# Designing a minibinder against a bacterial DUF1456 protein

The binder covers a largely helical surface of a bacterial DUF1456 family protein, where arginines and lysines surround a tyrosine and several polar residues. It is an acidic, 63-residue minibinder that meets this surface with two helices.

Target sequence: MTNNDVFRRLRYAMNMNTQAVVETFRLSGMKMGQADITSLVKKEDEEGYKECSDEVLEAFLDGFIALKRGKREGEPETRKDEVLLTNNDILKKIRIALALKEDEMLMLFKLAHFPVSKSELSAVFRAKGQENYKPCGDQMLRNFLKGLTVKYRETPAK

Starting binder: DEEEKEEYLEILDELEEEFKELLDERVKELEKDGKMDEEDVDDAGIDMFEIITDFFDELREAA

Backbone model:
């Protein structure tokens, strides 16, 4: 699962129009225009496709945290030239943005028909290199984003 | 006229939201139907969301 796929699925789950995406990037200090966003949502074989780097996805996720939680007081972290963004990092940033408690996380996986145990969930949030650390696989991340879609694209008001 | 343009853009926003609600209704129907693989339904929903978004962005640019 590529960073483009994560971006597309998260945007869809949260029902973000172009202006919302532009504002989200702005909150992390990244200037993205409509044309840039269009390039990020294209598939690899489409004209105008642009690979979403770890830096771009992290900027979006950090902006999403700011959008949902507000900016923290203090100095923003300087972006590194080389950032390894794992599925664990992605899952963690989304959990932070939406202030999801453990039971809420487990419910999202249930909504996607991909039940996850408390111990599995705890393991993916442990620091890399700690005992019982578990890497978050692409299937787990995909089903988390599906659970978000089910929960947050909800019930038409009509 | 700037007021007319602003009103037109508001109508586009309302229509875009309405199309996305119709998309959501259709996605739910496809999920219940069971004819398509669940992943294919999800992908179709995402693809259509992007098409709708781009379509209305193009209309806004032409305004």
């Amino acid at each position: 699962m590529t960073n483009n796929d994560v971006f597309r699925r998260l945007r869809y789950a949260m029902n973000m129009n172009t202006q919302a995406v532009v504002e989200t990037f702005r909150l992390s200090g990244m200037k993205m225009g409509q044309a840039d966003i269009t390039s990020l949502v294209k598939k690899e074989d489409e004209e105008g496709y642009k690979e979403c780097s770890d830096e771009v996805l992290e900027a979006f996720l950090d902006g999403f945290i700011a959008l949902k939680r507000g900016k923290r007081e203090g100095e923003p972290e300087t972006r590194k030239d080389e950032v390894l963004l794992t599925n664990n990092d992605i899952l963690k940033k989304i959990r932070i943005a939406l202030a999801l408690k453990e039971d809420e996380m487990l419910m999202l996986f249930k909504l996607a028909h991909f039940p996850v145990s408390k111990s599995e969930l705890s393991a993916v949030f442990r620091a890399k290199g700690q005992e019982n650390y578990k890497p978050c696989g692409d299937q787990m991340l995909r089903n988390f984003l599906k659970g978000l879609t089910v929960k947050y694209r909800e019930t038409p008001a009509k | 006229d700037e007021e007319e343009k602003e009103e037109y853009l508001e109508i586009l926003d309302e229509l875009e939201e309405e199309f996305k609600e119709l998309l959501d209704e259709r996605v739910k129907e496809l999920e219940k139907d069971g004819k398509m693989d669940e992943e294919d339904v999800d992908d179709a929903g995402i693809d259509m969301f992007e098409i709708i978004t781009d379509f209305f962005d193009e209309l806004r640019e032409a305004a």

All structures and outcomes here come from a structural model, so they are plausible predictions that no measurement has confirmed. Each variant is built on the current lead, initially the starting binder, and compared with it. Edits always refer to binder residues.

## Along the first helix

Glu31 forms a salt bridge with the target's Lys146. What does the shorter acid of Glu31Asp do?

Prediction: Affinity is predicted to fall. Asp31 makes no steady target contact. Shorter reach may contribute, as may aspartate's poorer fit in a helix.

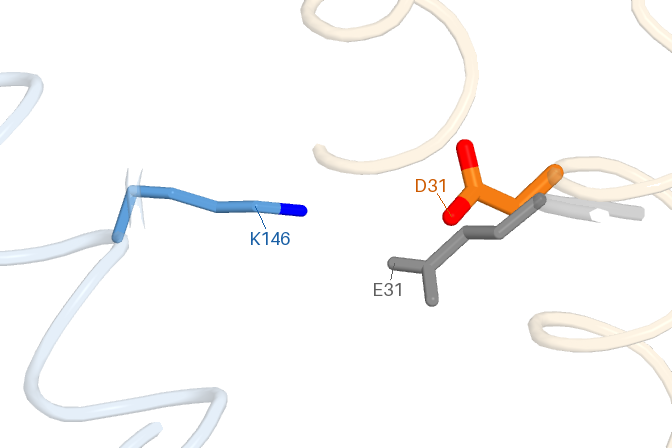
Glu31Asp and the target's Lys146, with the old side chain in gray, the new one in orange and the target in blue. Only one of the repeated predictions is pictured each time, with dashes for its possible hydrogen bonds; the discussion ignores those that don't recur across predictions.

What if Glu31Met replaces that same partner of Lys146 with an uncharged side chain?

Prediction: The variant comes out about level, and the lead stays. Met31 only grazes Lys146. Elsewhere, the binder gains contacts with the target's Arg142 and Arg11 but loses a salt bridge to Arg8. The bridge at position 31 seems dispensable, so its loss alone probably does not explain the aspartate result.

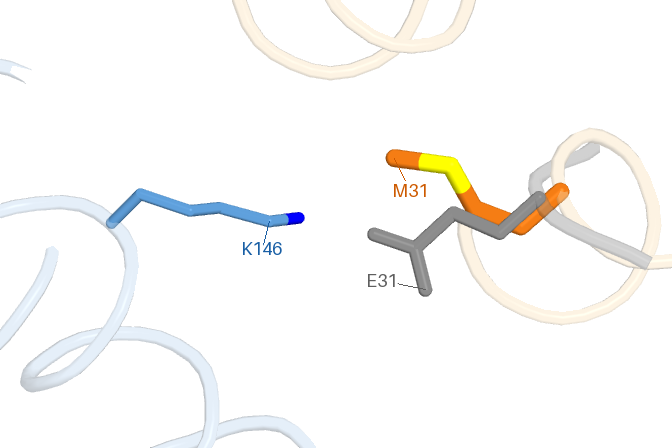
Glu31Met beside the target's Lys146.

Val27 lightly brushes the target's Tyr12. How does the longer, polar side chain of Val27Gln fare?

Prediction: The edit is expected to hurt. Gln27 has the same faint contact with Tyr12, so the contacts do not explain the decline.

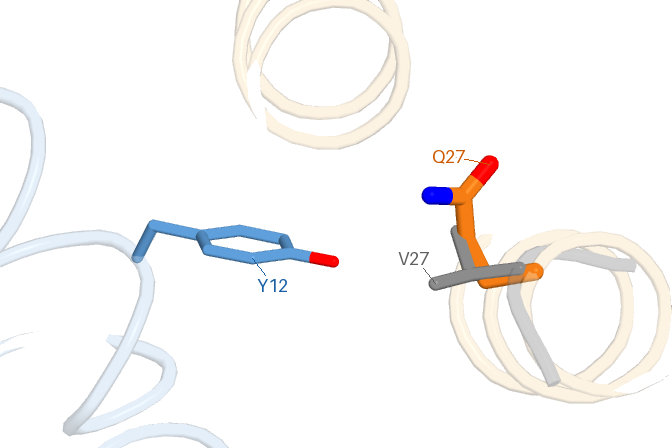
Val27Gln beside the target's Tyr12.

## Across both helices

Phe49, in the second helix, rests against the target's Arg11, Tyr12 and Asn15. What follows from enlarging its ring with Phe49Trp?

Prediction: This variant comes out behind in the prediction. Trp49 keeps all three neighbors, reaches the target's Met16 and hydrogen-bonds to Asn15. The larger ring may fit less comfortably despite its extra contacts.

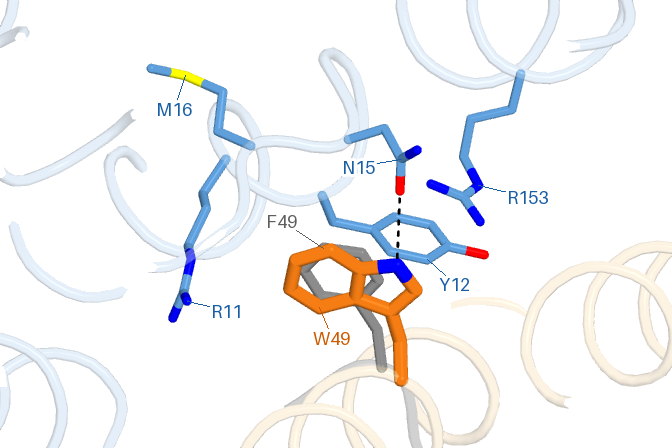
Phe49Trp with the target's Arg11, Tyr12, Asn15, Met16 and Arg153.

Besides Phe49's patch on the target, Glu21 pairs with Lys158, Glu50 pairs with Arg8 and lies against Val41, and Glu61 hydrogen-bonds to Gln34. What happens with Glu21Leu, Phe49Met, Glu50Arg and Glu61His together?

Prediction: Predicted affinity falls sharply, and the model cannot place the binder reliably. Losing the ring and bringing a positive charge toward the target's arginines are plausible causes, but no single edit can be blamed.

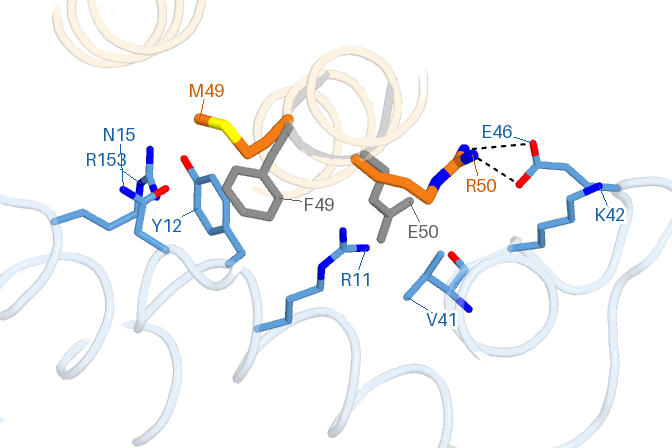
Phe49Met and Glu50Arg with target residues including Arg11, Tyr12, Asn15 and Val41.

Glu61, near the end of the second helix, hydrogen-bonds to the target's Gln34. What is the effect of Glu61Ala alone?

Prediction: Expected affinity is essentially unchanged, and the edit is not kept. Ala61 has no lasting target contact, suggesting that this peripheral hydrogen bond contributes little.

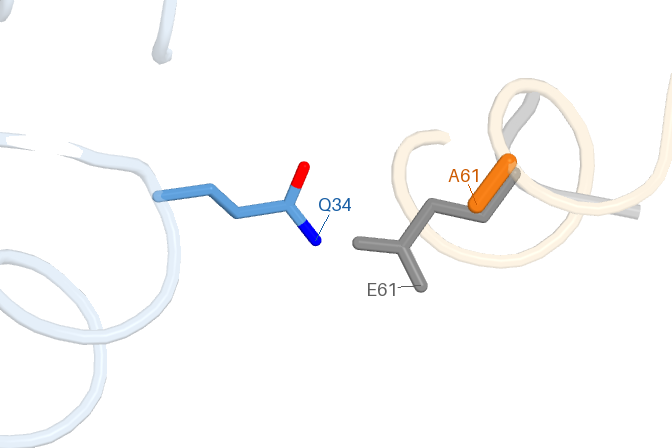
Glu61Ala beside the target's Gln34.

Lys28, in the first helix, just reaches the target's Glu154 and Thr155. How does the charge reversal Lys28Asp turn out?

Prediction: It is expected to hurt. Asp28 puts a negative charge close to Glu154, and repulsion is the likely cost. Even a basic surface can have acidic spots.

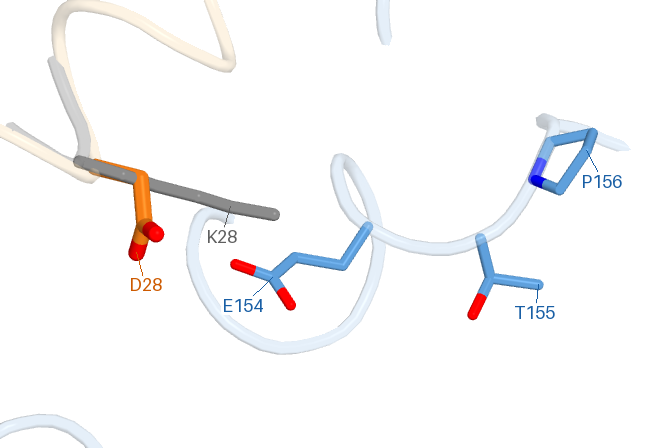
Lys28Asp with the target's Glu154, Thr155 and Pro156.

Glu21 and Asp43 form salt bridges with the target's Lys158 and Arg9, Leu23 skims Tyr12, and Phe49 lies on Arg11, Tyr12 and Asn15. What comes of combining Glu21Ala, Leu23Ala, Asp43Glu and Phe49His?

Prediction: The variant lands far behind in the prediction, with no trustworthy bound arrangement. Reduced hydrophobic surface near Tyr12 may be responsible, though the four effects cannot be separated.

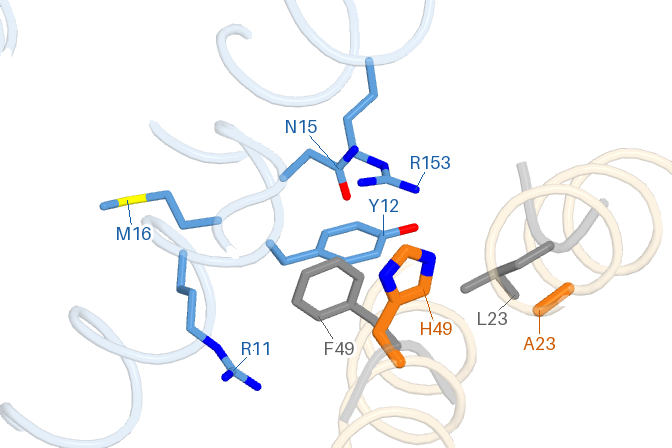
Phe49His and Leu23Ala with the target's Arg11, Tyr12, Asn15, Met16 and Arg153.

Asp24, in the first helix, forms a salt bridge with the target's Arg153. What does one more methylene do in Asp24Glu?

Prediction: Predicted affinity falls steeply. Yet Glu24 keeps the bridge and also leans on Arg153, while the binder's Glu39 gains contact with the target's Arg142. These contacts do not account for the loss; perhaps the longer chain suits the spacing poorly.

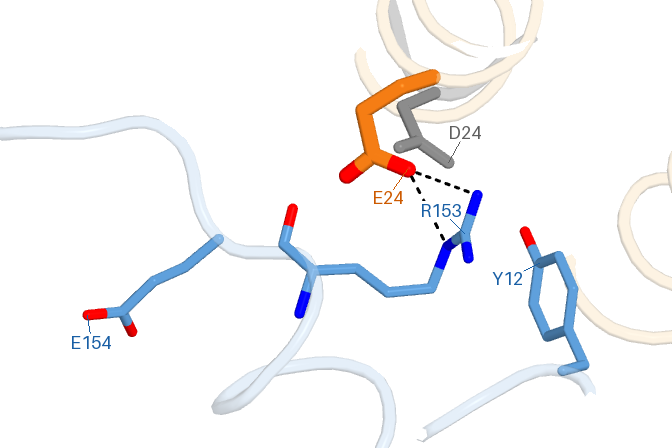
Asp24Glu with the target's Tyr12, Arg153 and Glu154.

## Around the middle of the second helix

Phe49's patch of Arg11, Tyr12 and Asn15 includes a positive charge. How does Phe49Asp fare there?

Prediction: It comes out behind in the prediction. Asp49 still touches Tyr12 and forms salt bridges with the target's Arg11 and Arg153. Those pairs apparently cannot replace the ring's broad nonpolar contact.

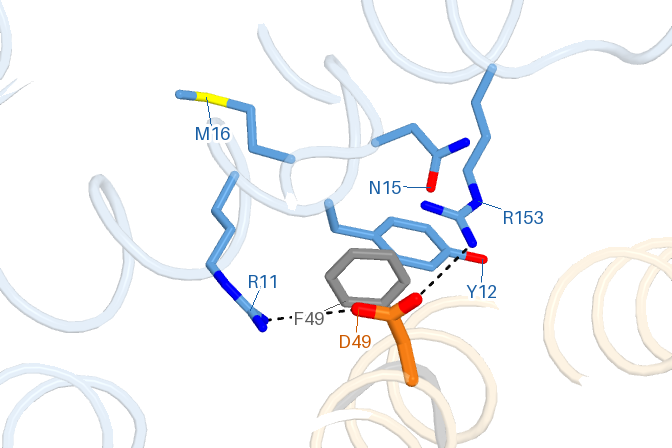
Phe49Asp with the target's Arg11, Tyr12, Asn15, Met16 and Arg153.

And what if Phe49Ser puts a small, neutral side chain against the same three residues?

Prediction: The edit is expected to hurt badly. Ser49 retains only Tyr12, with neither the ring's coverage nor aspartate's salt bridges. Taken with the tryptophan result, this suggests that phenylalanine has the size and shape the patch prefers.

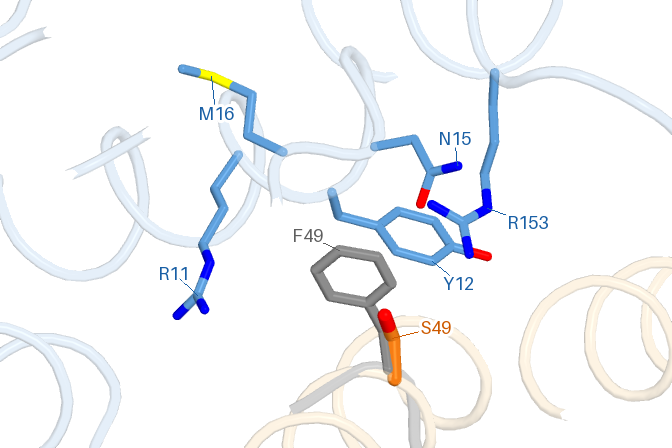
Phe49Ser with the target's Arg11, Tyr12, Asn15, Met16 and Arg153.

Gly45, one turn from Phe49, makes only glancing contact with the target's Tyr12. What does adding a methyl group through Gly45Ala do?

Prediction: Predicted affinity rises, and this variant becomes the current lead. Ala45 sits against Tyr12. The methyl probably fills a small gap, and alanine also favors a helix more than glycine does.

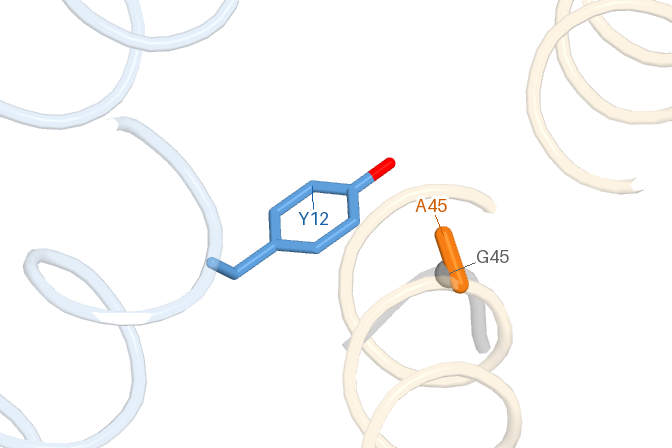
Gly45Ala beside the target's Tyr12.

In this lead, Glu21 grazes the target's Lys158, Asp24 pairs with Arg153, Glu50 rests on Arg8 and Val41, and Glu61 hydrogen-bonds to Gln34. How do Glu21Ser, Asp24Glu, Glu50Leu and Glu61Thr fare together?

Prediction: The combination falls behind in the prediction. Ser21 has no steady contact, Glu24 keeps its bridge, Leu50 adds contact with the target's Arg11, and Thr61 scarcely reaches Gln34. Asp24Glu is a suspect given its earlier result, but it is not isolated here.

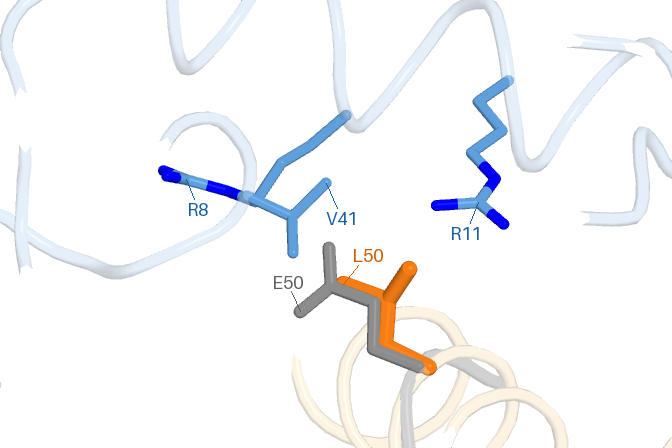
Glu50Leu with the target's Arg8, Arg11 and Val41.

Thr53, a turn beyond Phe49, lightly touches the target's Arg11 and Thr18. What is the effect of Thr53Asn?

Prediction: The edit is expected to help, and it joins Ala45 in the current lead. Asn53 settles against Arg11. The binder's Glu50 shifts from the target's Arg8 to a salt bridge with Arg11, while Ile46 gains contact with Arg8. The benefit may come from this local rearrangement.

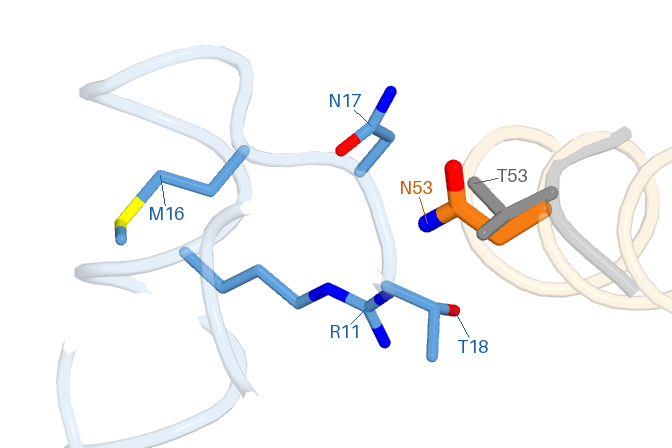
Thr53Asn with the target's Arg11, Met16, Asn17 and Thr18.

## The first helix opposite Arg153

Lys20 brushes the target's Asn15, Asn17 and Arg153, and Asp24 pairs with Arg153. Lys28 now has no steady partner, while Glu31 pairs with Lys146. What results from Lys20Asn, Asp24Asn, Lys28Arg and Glu31Lys together?

Prediction: The variant comes out ahead in the prediction, and all four edits enter the current lead. Both new asparagines hydrogen-bond to Arg153, with Asn24 also reaching its backbone. Arg28 hydrogen-bonds to the backbone of the target's Glu154, and Lys31 forms a salt bridge with that glutamate.

The binder's Val27 now rests on Glu154, and Glu16 on Asn17. In exchange, Asp42 loses Lys146 and sits near the like-charged Glu154, and Asn53 leaves Arg11. The new polar network probably outweighs these costs, though no one edit can take the credit.

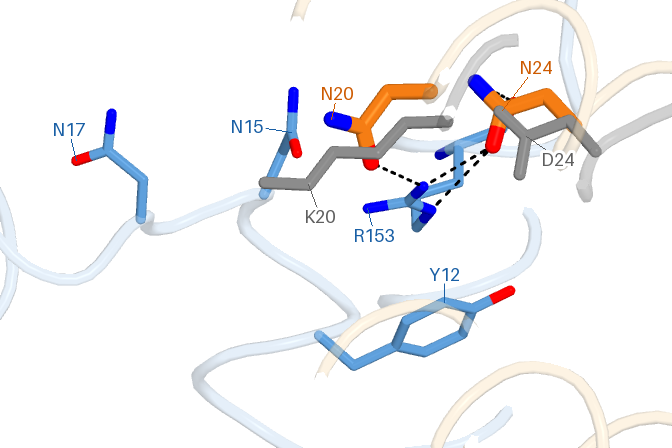
Asp24Asn and Lys20Asn with the target's Tyr12, Asn15, Asn17 and Arg153.

Asn20 and Asn24 hydrogen-bond to the target's Arg153. In the second helix, Asp43 pairs with Arg9 and Asp54 skims Thr38. What do Asn20Thr, Asn24Ser, Asp43Asn and Asp54Trp do together?

Prediction: Predicted affinity falls, so the lead stands. Thr20, through its backbone, and Ser24 still hydrogen-bond to Arg153, but the bonds to the target's backbone from positions 24 and 28 disappear. Asn43 hardly touches Arg9 and Trp54 finds no steady partner, although Asn53 gains contact with Asn17. A thinner polar network and the lost salt bridge may both contribute.

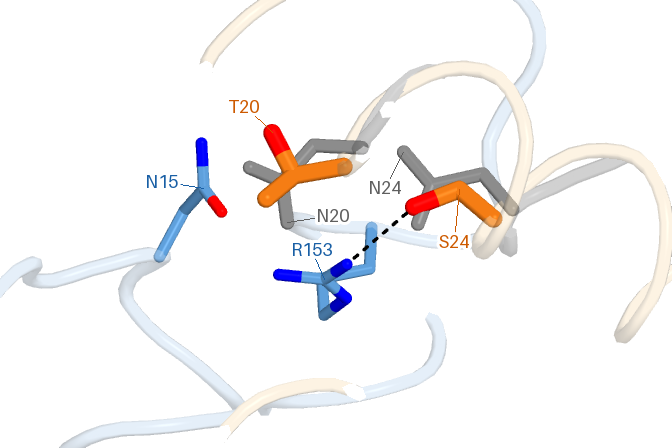
Asn20Thr and Asn24Ser with the target's Asn15 and Arg153.

## The whole interface

The best design overall carries Lys20Asn, Asp24Asn, Lys28Arg, Glu31Lys, Gly45Ala and Thr53Asn. It comes out far ahead of the starting binder in the prediction, with a confidently modelled interface.

Final binder: DEEEKEEYLEILDELEEEFNELLNERVRELKKDGKMDEEDVDDAAIDMFEIINDFFDELREAA

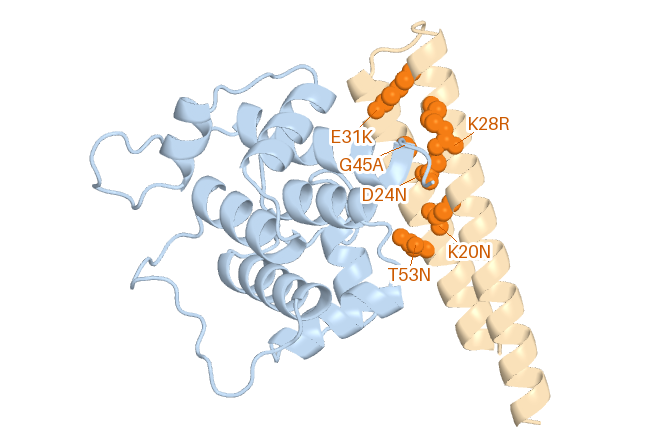
The whole final complex, with the target in pale blue, the binder in pale orange and the side chains that differ from the start as orange spheres.

The predictions favor a close-fitting nonpolar center over the target's Tyr12, made of the binder's Ala45, Ile46 and Phe49. Phenylalanine outperforms the larger, smaller and charged replacements tried at 49. Nearby, asparagine is preferred to threonine at 53.

Around this center, the modelled second helix presents acids to the target's bases: Glu38 to Lys146, Glu39 to Arg9 and Arg142, Asp43 to Arg9, Asp47 to Lys43 and Glu50 to Arg11. Asp57 hydrogen-bonds to Thr18, though most of these contacts are not tested individually. Glu61 appears dispensable.

On the first helix, the predictions favor, as a set, asparagines at 20 and 24 facing the target's Arg153 and positive side chains at 28 and 31 facing Glu154. They argue against glutamate at 24, glutamine at 27, aspartate at 28 or 31, and giving up the phenylalanine at 49 merely to gain polar contacts.